The target was a bacterial Rieske 2Fe-2S domain-containing protein.

Target sequence: MAAPLPLLLCRLDELADGAARGFDPAGCGQDSILMVRQGTHLYGYRDLCPHYGDTPMAWRRHAYLNADGTHIVCAAHGALFEIDSGACVRGPCLGQALTPIALTVDASGNVLLTSD

Starting antibody Fv, with VH and VL each numbered sequentially: VH: DVQLQESGPSLVKPSQTLSLTCSVTGDYVEFLPFSWIRKFPGNRLEYMGYVDVEENTEYNPSLKSRISITRDTSKNQYYLDLNSVTTEDTATYYCANLMLEYWGQGTLVTVSA VL: DIVLTQSPATLSVTPGNSVSLSCRASQSIESNLHWYQQKSHESPRLLIKYASTRVSGIPSRFSGSGSGTDFTLSINSVETEDFGMYFCQQSYGFPPTFGGGTKLEIK

Backbone model:
């Protein structure tokens, strides 16, 4: 089941600077999108590790970042990804990247999924 | 496939440090974070903590001053140290990957005088 | 910590019959609930992840359902190899926690 677009995911002020969060817009019972906030910038990616293409990134709810908050991490395989590009910089996914998703923040501070 | 095996002493005296080793084989295991879990008599399971590829750790608050989890990635070995044990630490100890999909066979550690 | 309460503690069943095992969380954990089987002298075996997703290689007679606080593991037409302990585990918060288990035994 696909949700109609654009879809409200959250408000920007509900996601702390430097935090990450998952979303399940299709209501499937498992997050399919991860989002990371850096200041006023948001970076969204599919919650799938590119190593095998079907492995969720987080082992517990919203746990997408390494300990110092500098990289997105795949809990299943330990790969590290740049937050702002999704490029793998360490681990079994070198040469691959997370799949970006289109997010927009409107004038009222709503975070919208605009394509999936 | 990932395979894990625990090793260490089966008997530890109260007040000593319980030290266990997890040896891991499989594809890409040097990149994996690993956890320790224990099962008490009576079938109660307790997550103890993990160590990740950057050697960061997070521990169950119930154990925080007594537990240390470390790794030697060159050997694919992961270590549990639990200080100041009592008979209440008698349990079967398991290592597993962070997502708890692959478990070792477990090793029973008895704490007794 | 998030408490998971499993019931019943023991479930006796004749092979061929179907059973349901319950796991209730002390707060909503959405669908972050996983089911394990542990037979005597074996390590835990992951059966169902994220409430309802069967792990590759797990027989189709195992299924999971529920969200929020109430979760069910169903075993349709129990086989003799299914007897043992079943645990639920949550991955919503840290530390991950486990239920107290349900023992499935032959009637």
């Amino acid at each position: 089941m696909a949700a109609p677009l654009p879809l409200l995911l959250c408000r920007l002020d509900e996601l702390a600077d430097g935090a990450a969060r998952g979303f399940d817009p299709a209501g499937c019972g498992q997050d399919s999108i991860l989002m990371v906030r850096q200041g006023t910038h948001l970076y969204g990616y599919r919650d799938l590790c590119p190593h095998y293409g079907d492995t969720p990134m987080a082992w517990r709810r919203h746990a997408y970042l390494n300990a110092d908050g500098t990289h997105i991490v795949c809990a299943a395989h330990g790969a590290l990804f740049e937050i702002d590009s999704g490029a793998c910089v360490r681990g079994p996914c070198l040469g691959q990247a997370l799949t970006p998703i289109a997010l927009t923040v409107d004038a009222s501070g709503n975070v919208l999924l605009t394509s999936d | 496939d990932v395979q894990l095996q625990e090793s260490g002493p089966s008997l530890v005296k109260p007040s000593q440090t319980l030290s266990l080793t997890c040896s891991v084989t499989g594809d890409y295991v040097e990149f994996l974070p690993f956890s320790w879990i224990r099962k008490f008599p009576g079938n109660r399971l307790e997550y103890m903590g993990y160590v990740d590829v950057e050697e960061n750790t997070e521990y169950n608050p119930s154990l925080k001053s007594r537990i240390s989890i470390t790794r030697d990635t060159s050997k694919n070995q992961y270590y549990l140290d639990l200080n100041s044990v009592t008979t209440e630490d008698t349990a079967t100890y398991y290592c597993a990957n962070l997502m708890l999909e692959y478990w070792g066979q477990g090793t029973l550690v008895t704490v007794s005088a | 910590d998030i408490v998971l309460t499993q019931s019943p503690a023991t479930l006796s069943v004749t092979p061929g019959n179907s059973v349901s095992l319950s796991c209730r969380a002390s707060q909503s954990i959405e669908s972050n609930l996983h089911w394990y089987q542990q037979k005597s002298h074996e390590s835990p075996r992951l059966l169902i992840k994220y409430a309802s997703t069967r792990v590759s290689g797990i027989p189709s007679r195992f299924s999971g359902s529920g969200s929020g606080t109430d979760f069910t593991l169903s075993i349709n037409s129990v086989e003799t190899e299914d007897f043992g302990m079943y645990f639920c585990q949550q991955s919503y918060g840290f530390p991950p926690t486990f239920g107290g288990g349900t023992k499935l035994e032959i009637k």

All structures and effects were derived by computing and comparing models of the complex, and none was measured.

When VL E30S was introduced, binding was predicted to weaken sharply relative to the reference (the best design so far, here the starting one). E30, in CDR-L1, had lain against target R61 and formed a salt bridge with it. The mutant could not be placed reliably on the target, probably because serine has neither the charge nor the reach to pair with that arginine.

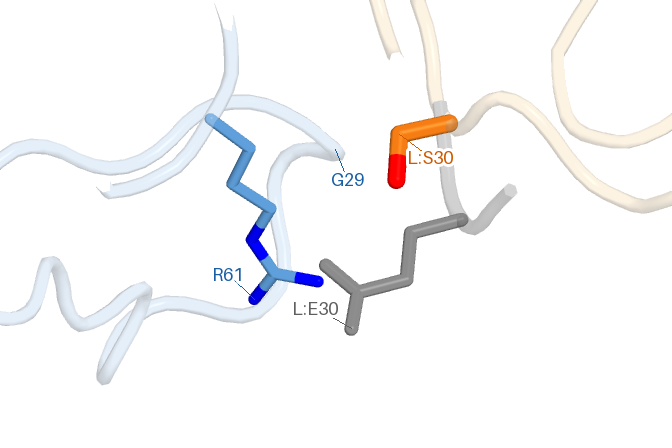
VL E30S near target G29 and R61, with the old side chain in gray, the new one in orange and target residues in blue. The close-ups each come from a single predicted structure, whose polar contacts are dashed; the text goes by what most predictions agree on, which may be fewer bonds.

Following VL Y92K + F94W, predicted affinity decreased greatly, and no dependable binding mode emerged. In CDR-L3, Y92 had rested on target R61, and F94 on target W59 and R60. Lysine would bring a positive charge close to an arginine, while tryptophan might be too bulky for the space F94 filled. Either substitution could have been responsible.

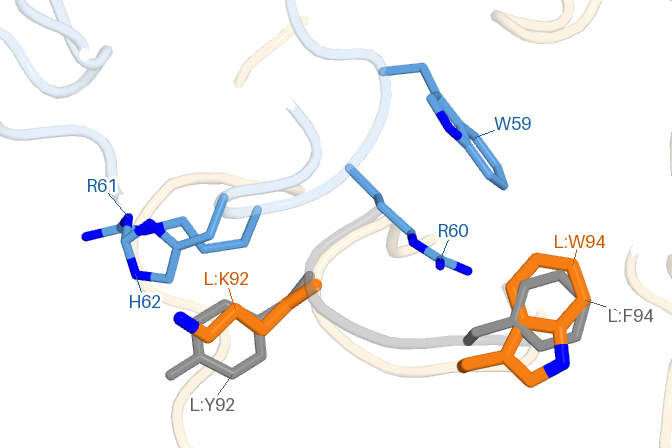
VL Y92K + F94W laid onto the reference pose, with target W59, R60, R61 and H62.

VH D52N was predicted to reduce affinity severely, leaving the position of the antibody uncertain. D52, in CDR-H2, had made no consistent contact with the target, so the contacts did not explain the result. Since asparagine is nearly the same size, the charge or hydrogen bonding of the aspartate may have mattered, perhaps in shaping the loop.

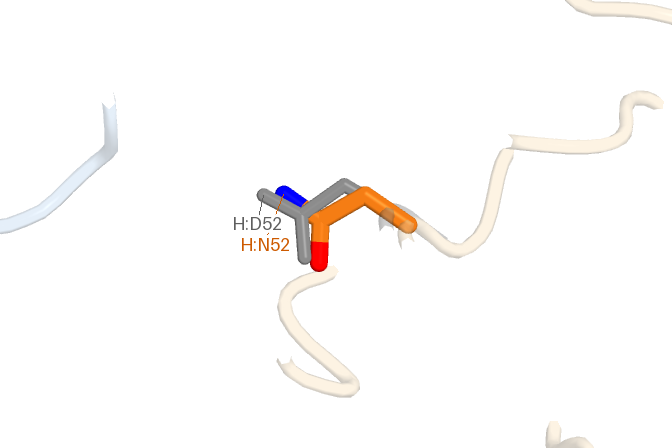
VH D52N, with no target residue close enough to be drawn.

With VH F31S, the modelled hold on the target loosened. The CDR-H1 phenylalanine had covered target G91 and P92, and the serine mutant had no well-defined pose. A small polar side chain presumably gave up that nonpolar contact and supplied nothing in exchange. The starting design remained the reference.

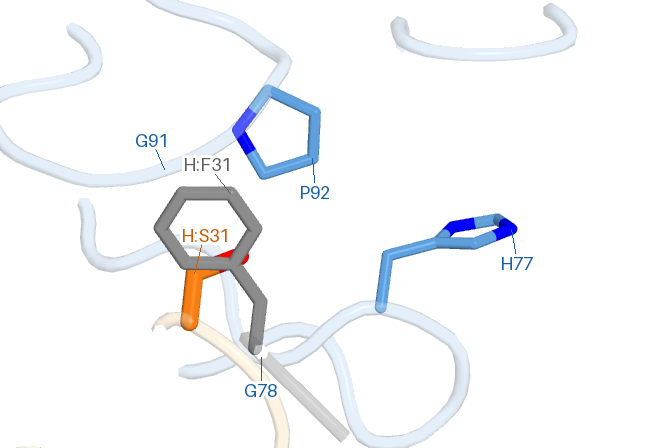
VH F31S beside target H77, G78, G91 and P92.

Owing to VH Y28T + V53Q, the predicted complex strengthened. In CDR-H1, Y28 had packed against target H51 and P92, whereas threonine only grazed H51. In CDR-H2, V53 had leaned on target R90. Glutamine instead lay against target G78 and hydrogen-bonded to its backbone, while its own backbone bonded to R90. The neighboring VH E54 also gained contact with target L80. A longer, polar side chain plausibly suited this exposed backbone, although the two substitutions were not tested separately. Both were carried forward in the new reference.

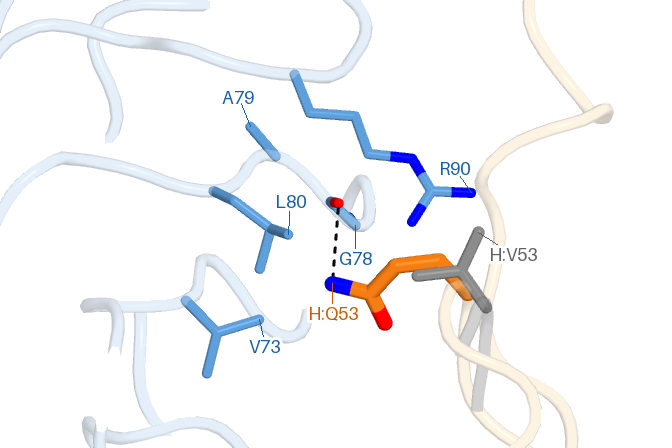
VH V53Q among target V73, G78, A79, L80 and R90.

The VH F31R + VL S91R mutant was set against this reference, and its predicted binding was superior. In CDR-L3, S91 had formed a backbone-to-backbone hydrogen bond with target R61. The arginine instead packed against target W59 and bonded to its backbone, a role suited to a long side chain with a hydrogen-donating tip.

In VH, position 31 lost its packing on target G78, G91 and P92, and the new arginine sat near the like charge of target R90. However, VH V29 now met target H77 and P92, and VH P33 met H77, which may have compensated for the missing ring. VH Q53 lost its hydrogen bond to G78, and VH L98 its contact with target A75. This mutant could not apportion the net gain between its substitutions, and both entered the reference.

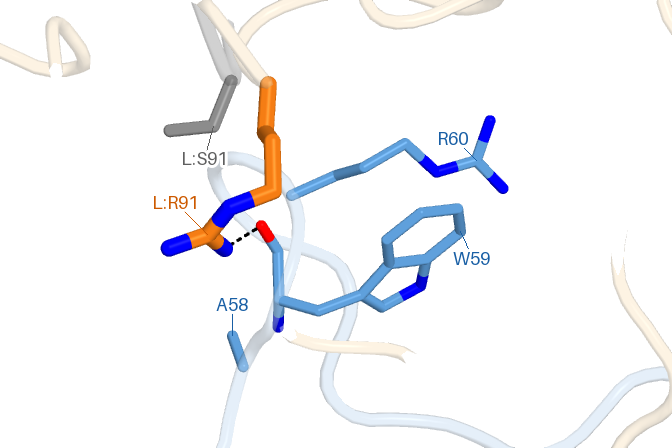
VL S91R beside target A58, W59 and R60.

Once VH E58Q + VL K49L was introduced, binding was expected to weaken greatly, and the model settled on no clear arrangement. E58, in CDR-H2, had formed a salt bridge with target R60, which neutral glutamine cannot reproduce. The framework residue K49 had only brushed target P56. The lost charge pair was the more obvious explanation, but an effect of the leucine could not be excluded.

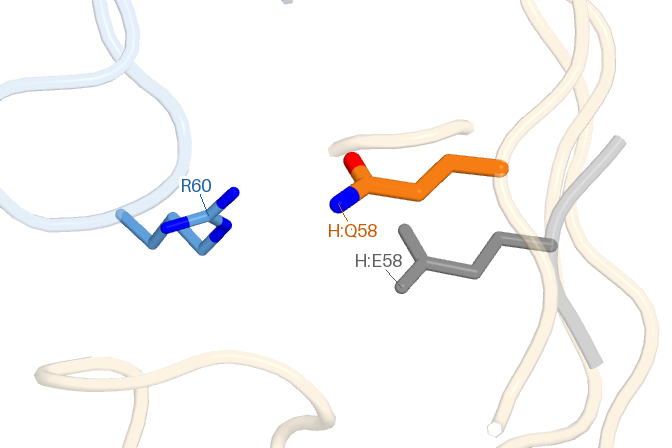
VH E58Q beside target R60.

Computed affinity fell steeply after VH L98K + VL F94L, with no trustworthy pose. L98, in CDR-H3, and F94 had both contacted target W59, and F94 had also reached target R60. Lysine would put a charge into a largely nonpolar cluster, and leucine would remove an aromatic face from it. Either might have disturbed the fit around the tryptophan.

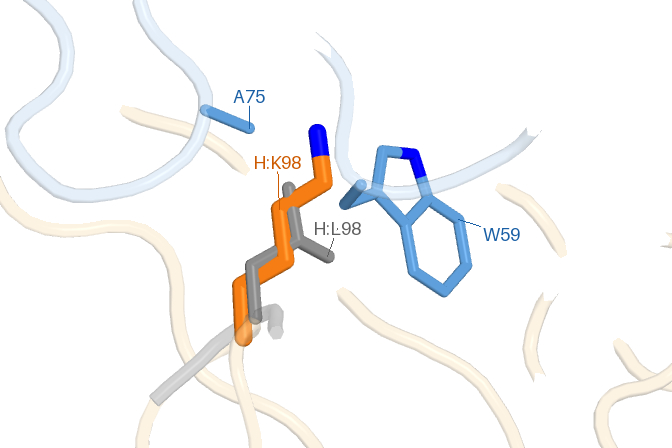
VH L98K near target W59 and A75.

VL E30S, now compared with the updated reference, was again predicted to reduce affinity drastically. The glutamate had retained its packing and salt bridge with target R61, and without it the complex was once more poorly defined. The gains made elsewhere apparently had not made this charge pair dispensable.

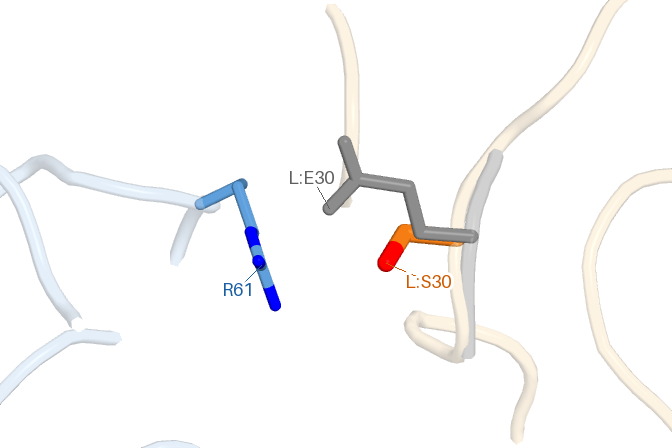
VL E30S laid onto the reference pose, beside target R61.

With VH L98W + VL E30Q, the predicted hold on the target loosened markedly, and no convincing placement was found. Tryptophan may have crowded target W59, against which L98 had fitted. Glutamine kept the length of E30 but lacked the charge for a salt bridge with target R61. This agreed with the serine results, although the accompanying substitution prevented a clean test of charge.

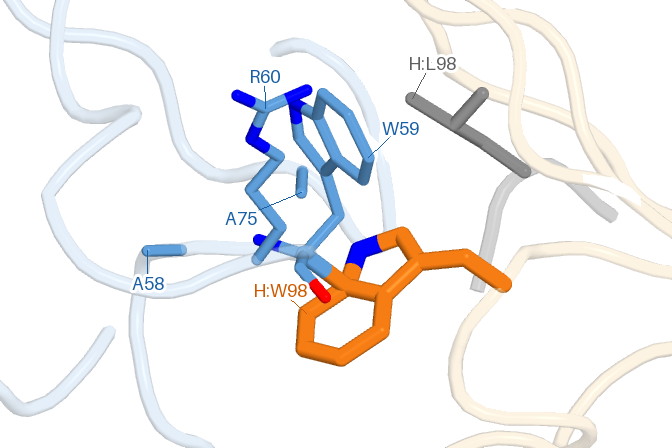
VH L98W among target A58, W59, R60 and A75.

As a result of VH Y50E, the modelled complex weakened substantially and lacked a reliable geometry. This CDR-H2 tyrosine had packed against target W59. Glutamate offers little flat surface to an indole ring and is costly to bury. The result suggested that an acid, useful opposite the target's arginines, did not suit a position facing its tryptophan.

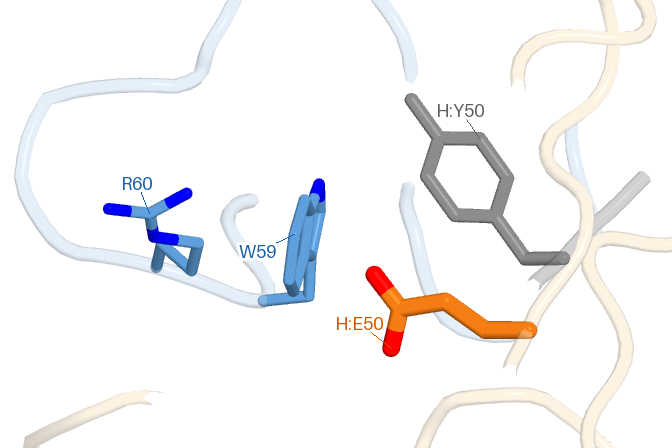
VH Y50E near target W59 and R60.

When the reversion VL R91S was compared with the reference, its computed binding proved inferior. Serine recovered the backbone hydrogen bond to target R61 but lost the arginine's packing and hydrogen bond at target W59. Because VH R31 was still present, this mutant isolated a benefit of VL R91, probably from its reach to W59. The arginine was retained.

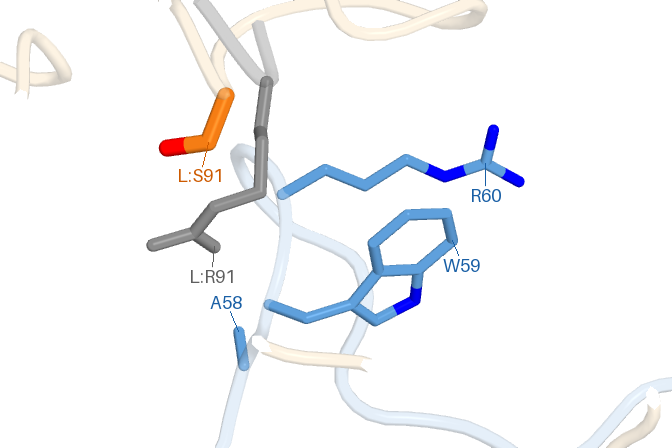
VL R91S beside target A58, W59 and R60.

On introduction of VH L98G + VL N32D, binding was predicted to become far weaker, with the antibody's orientation unresolved. Glycine removed the side chain that had met target W59 and may have made CDR-H3 more flexible. N32, in CDR-L1, had only skimmed target W59, R60 and R61. Any attraction between the new aspartate and those arginines did not rescue the mutant, and its individual effect remained unknown.

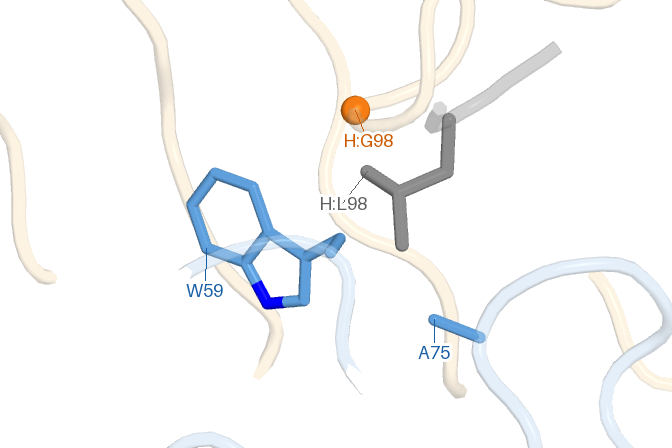
VH L98G near target W59 and A75.

Following VH L98W + VL F94L, expected affinity decreased sharply, and the model gave no credible pose. Both original residues had packed on target W59, with F94 also touching target R60. Enlarging one while shrinking the other did not preserve the interface, perhaps because the shape around W59 mattered more than overall hydrophobicity.

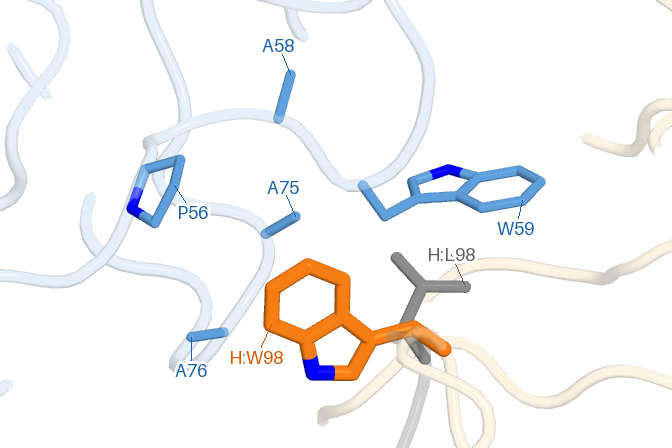
VH L98W among target P56, A58, W59, A75 and A76.

VH N56L + VL Y92G was predicted to lower affinity greatly, and the binding mode became uncertain. N56, in CDR-H2, had rested on target A67, a contact that leucine might in principle keep. Glycine eliminated the ring that had lain against target R61. That loss seemed the likelier cause, though neither substitution was examined alone.

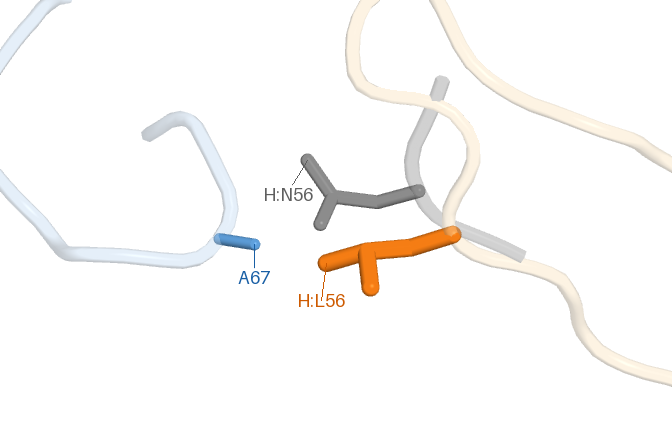
VH N56L beside target A67.

With VH Q53T + L98W, the computed hold on the target became much looser, and no firm placement was obtained. Q53 had by then lain across target V73, G78 and L80, a patch that the shorter, branched threonine might not span. Tryptophan again replaced the leucine against target W59. Every mutant containing L98W had fared poorly, which cast suspicion on its bulk, but each had also carried another substitution.

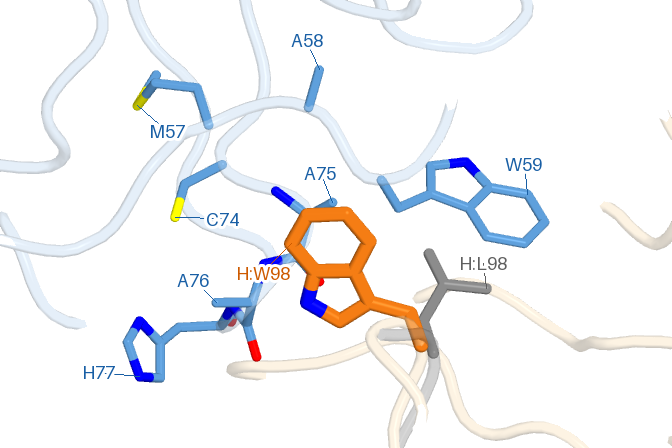
VH L98W laid onto the reference pose, with target M57, A58, W59 and C74 to H77.

Owing to VH P33F + VL Y50S, the complex was predicted to weaken severely and could not be modelled with confidence. P33, in CDR-H1, had fitted against target H77 and G78, where phenylalanine could clash or alter the loop. VL Y50, in CDR-L2, had packed on target Q30 and hydrogen-bonded to the backbone of target A58, both probably beyond the reach of serine. The two effects were not separable.

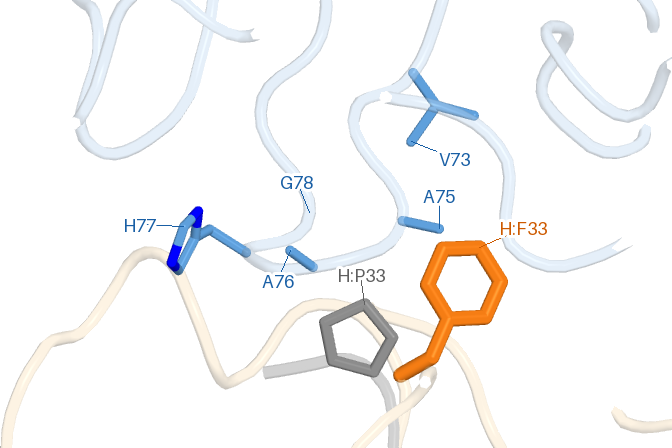
VH P33F laid onto the reference pose, with target V73, A75, A76, H77 and G78.

The VL N32W mutant was set against the reference, and its predicted binding was stronger. Where asparagine had made only glancing contact, tryptophan packed against target W59, R60 and R61. Its broad ring probably filled underused space, and such a ring suits both aromatic and arginine neighbors. In addition, VH Y47 regained contact with W59, VH M99 reached target A58, and VL R91 formed the backbone hydrogen bond to R61 previously seen with serine. The substitution was retained.

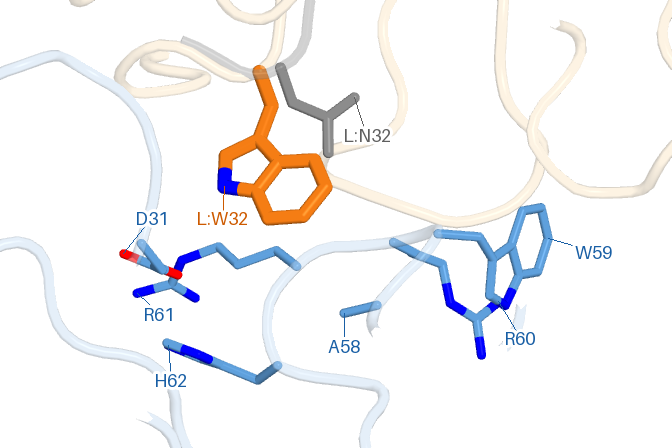
VL N32W among target D31, A58, W59, R60, R61 and H62.

The best design overall therefore carried VH Y28T + F31R + V53Q and VL N32W + S91R. Its interface was modelled with confidence, and it was predicted to bind far better than the starting design.

Final sequence: VH: DVQLQESGPSLVKPSQTLSLTCSVTGDTVERLPFSWIRKFPGNRLEYMGYVDQEENTEYNPSLKSRISITRDTSKNQYYLDLNSVTTEDTATYYCANLMLEYWGQGTLVTVSA VL: DIVLTQSPATLSVTPGNSVSLSCRASQSIESWLHWYQQKSHESPRLLIKYASTRVSGIPSRFSGSGSGTDFTLSINSVETEDFGMYFCQQRYGFPPTFGGGTKLEIK

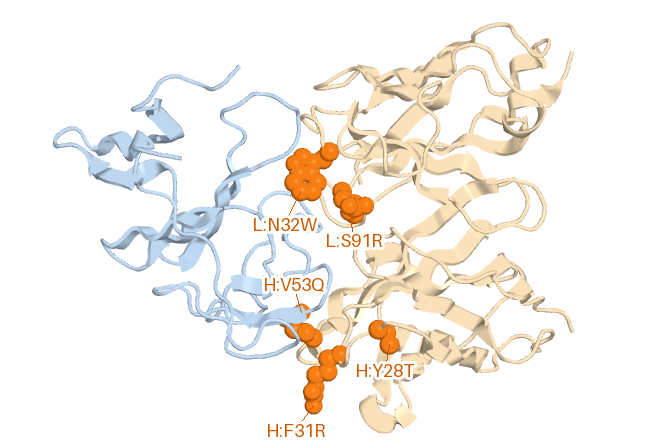
The final complex, with the target in pale blue, the binder in pale orange and side chains differing from the start as orange spheres.

Taken together, the predictions favored a binder built around the target loop of W59, R60 and R61. W59 was enclosed by aromatic and nonpolar side chains at VH Y47, Y50, L98 and M99 and VL F94 and P96. The best-supported additions were a large aromatic at VL 32 and an arginine at VL 91 that reached the W59 backbone. The target's arginines were matched by acids, VL E30 for R61 and VH E58 for R60, with the ring of VL Y92 also lying on R61. Of these, the evidence for E30 was the most direct.

A second patch, comprising target V73, H77, G78, L80 and P92, accommodated compact nonpolar residues at VH 29 and 33 and a longer glutamine at VH 53. VH T28 and R31 were compatible with the best design, but neither was shown to help on its own.

The predictions disfavored removing the acid at VL 30 or VH 52, placing an acid at VH 50, and using serine at VH 31 or VL 91. Paired substitutions also argued, less conclusively, against neutralizing VH E58 or replacing VH L98, VL Y92 or VL F94. Overall, they favored keeping the charge pairs and the existing packing around W59, and adding bulk where a side chain only just reached that loop.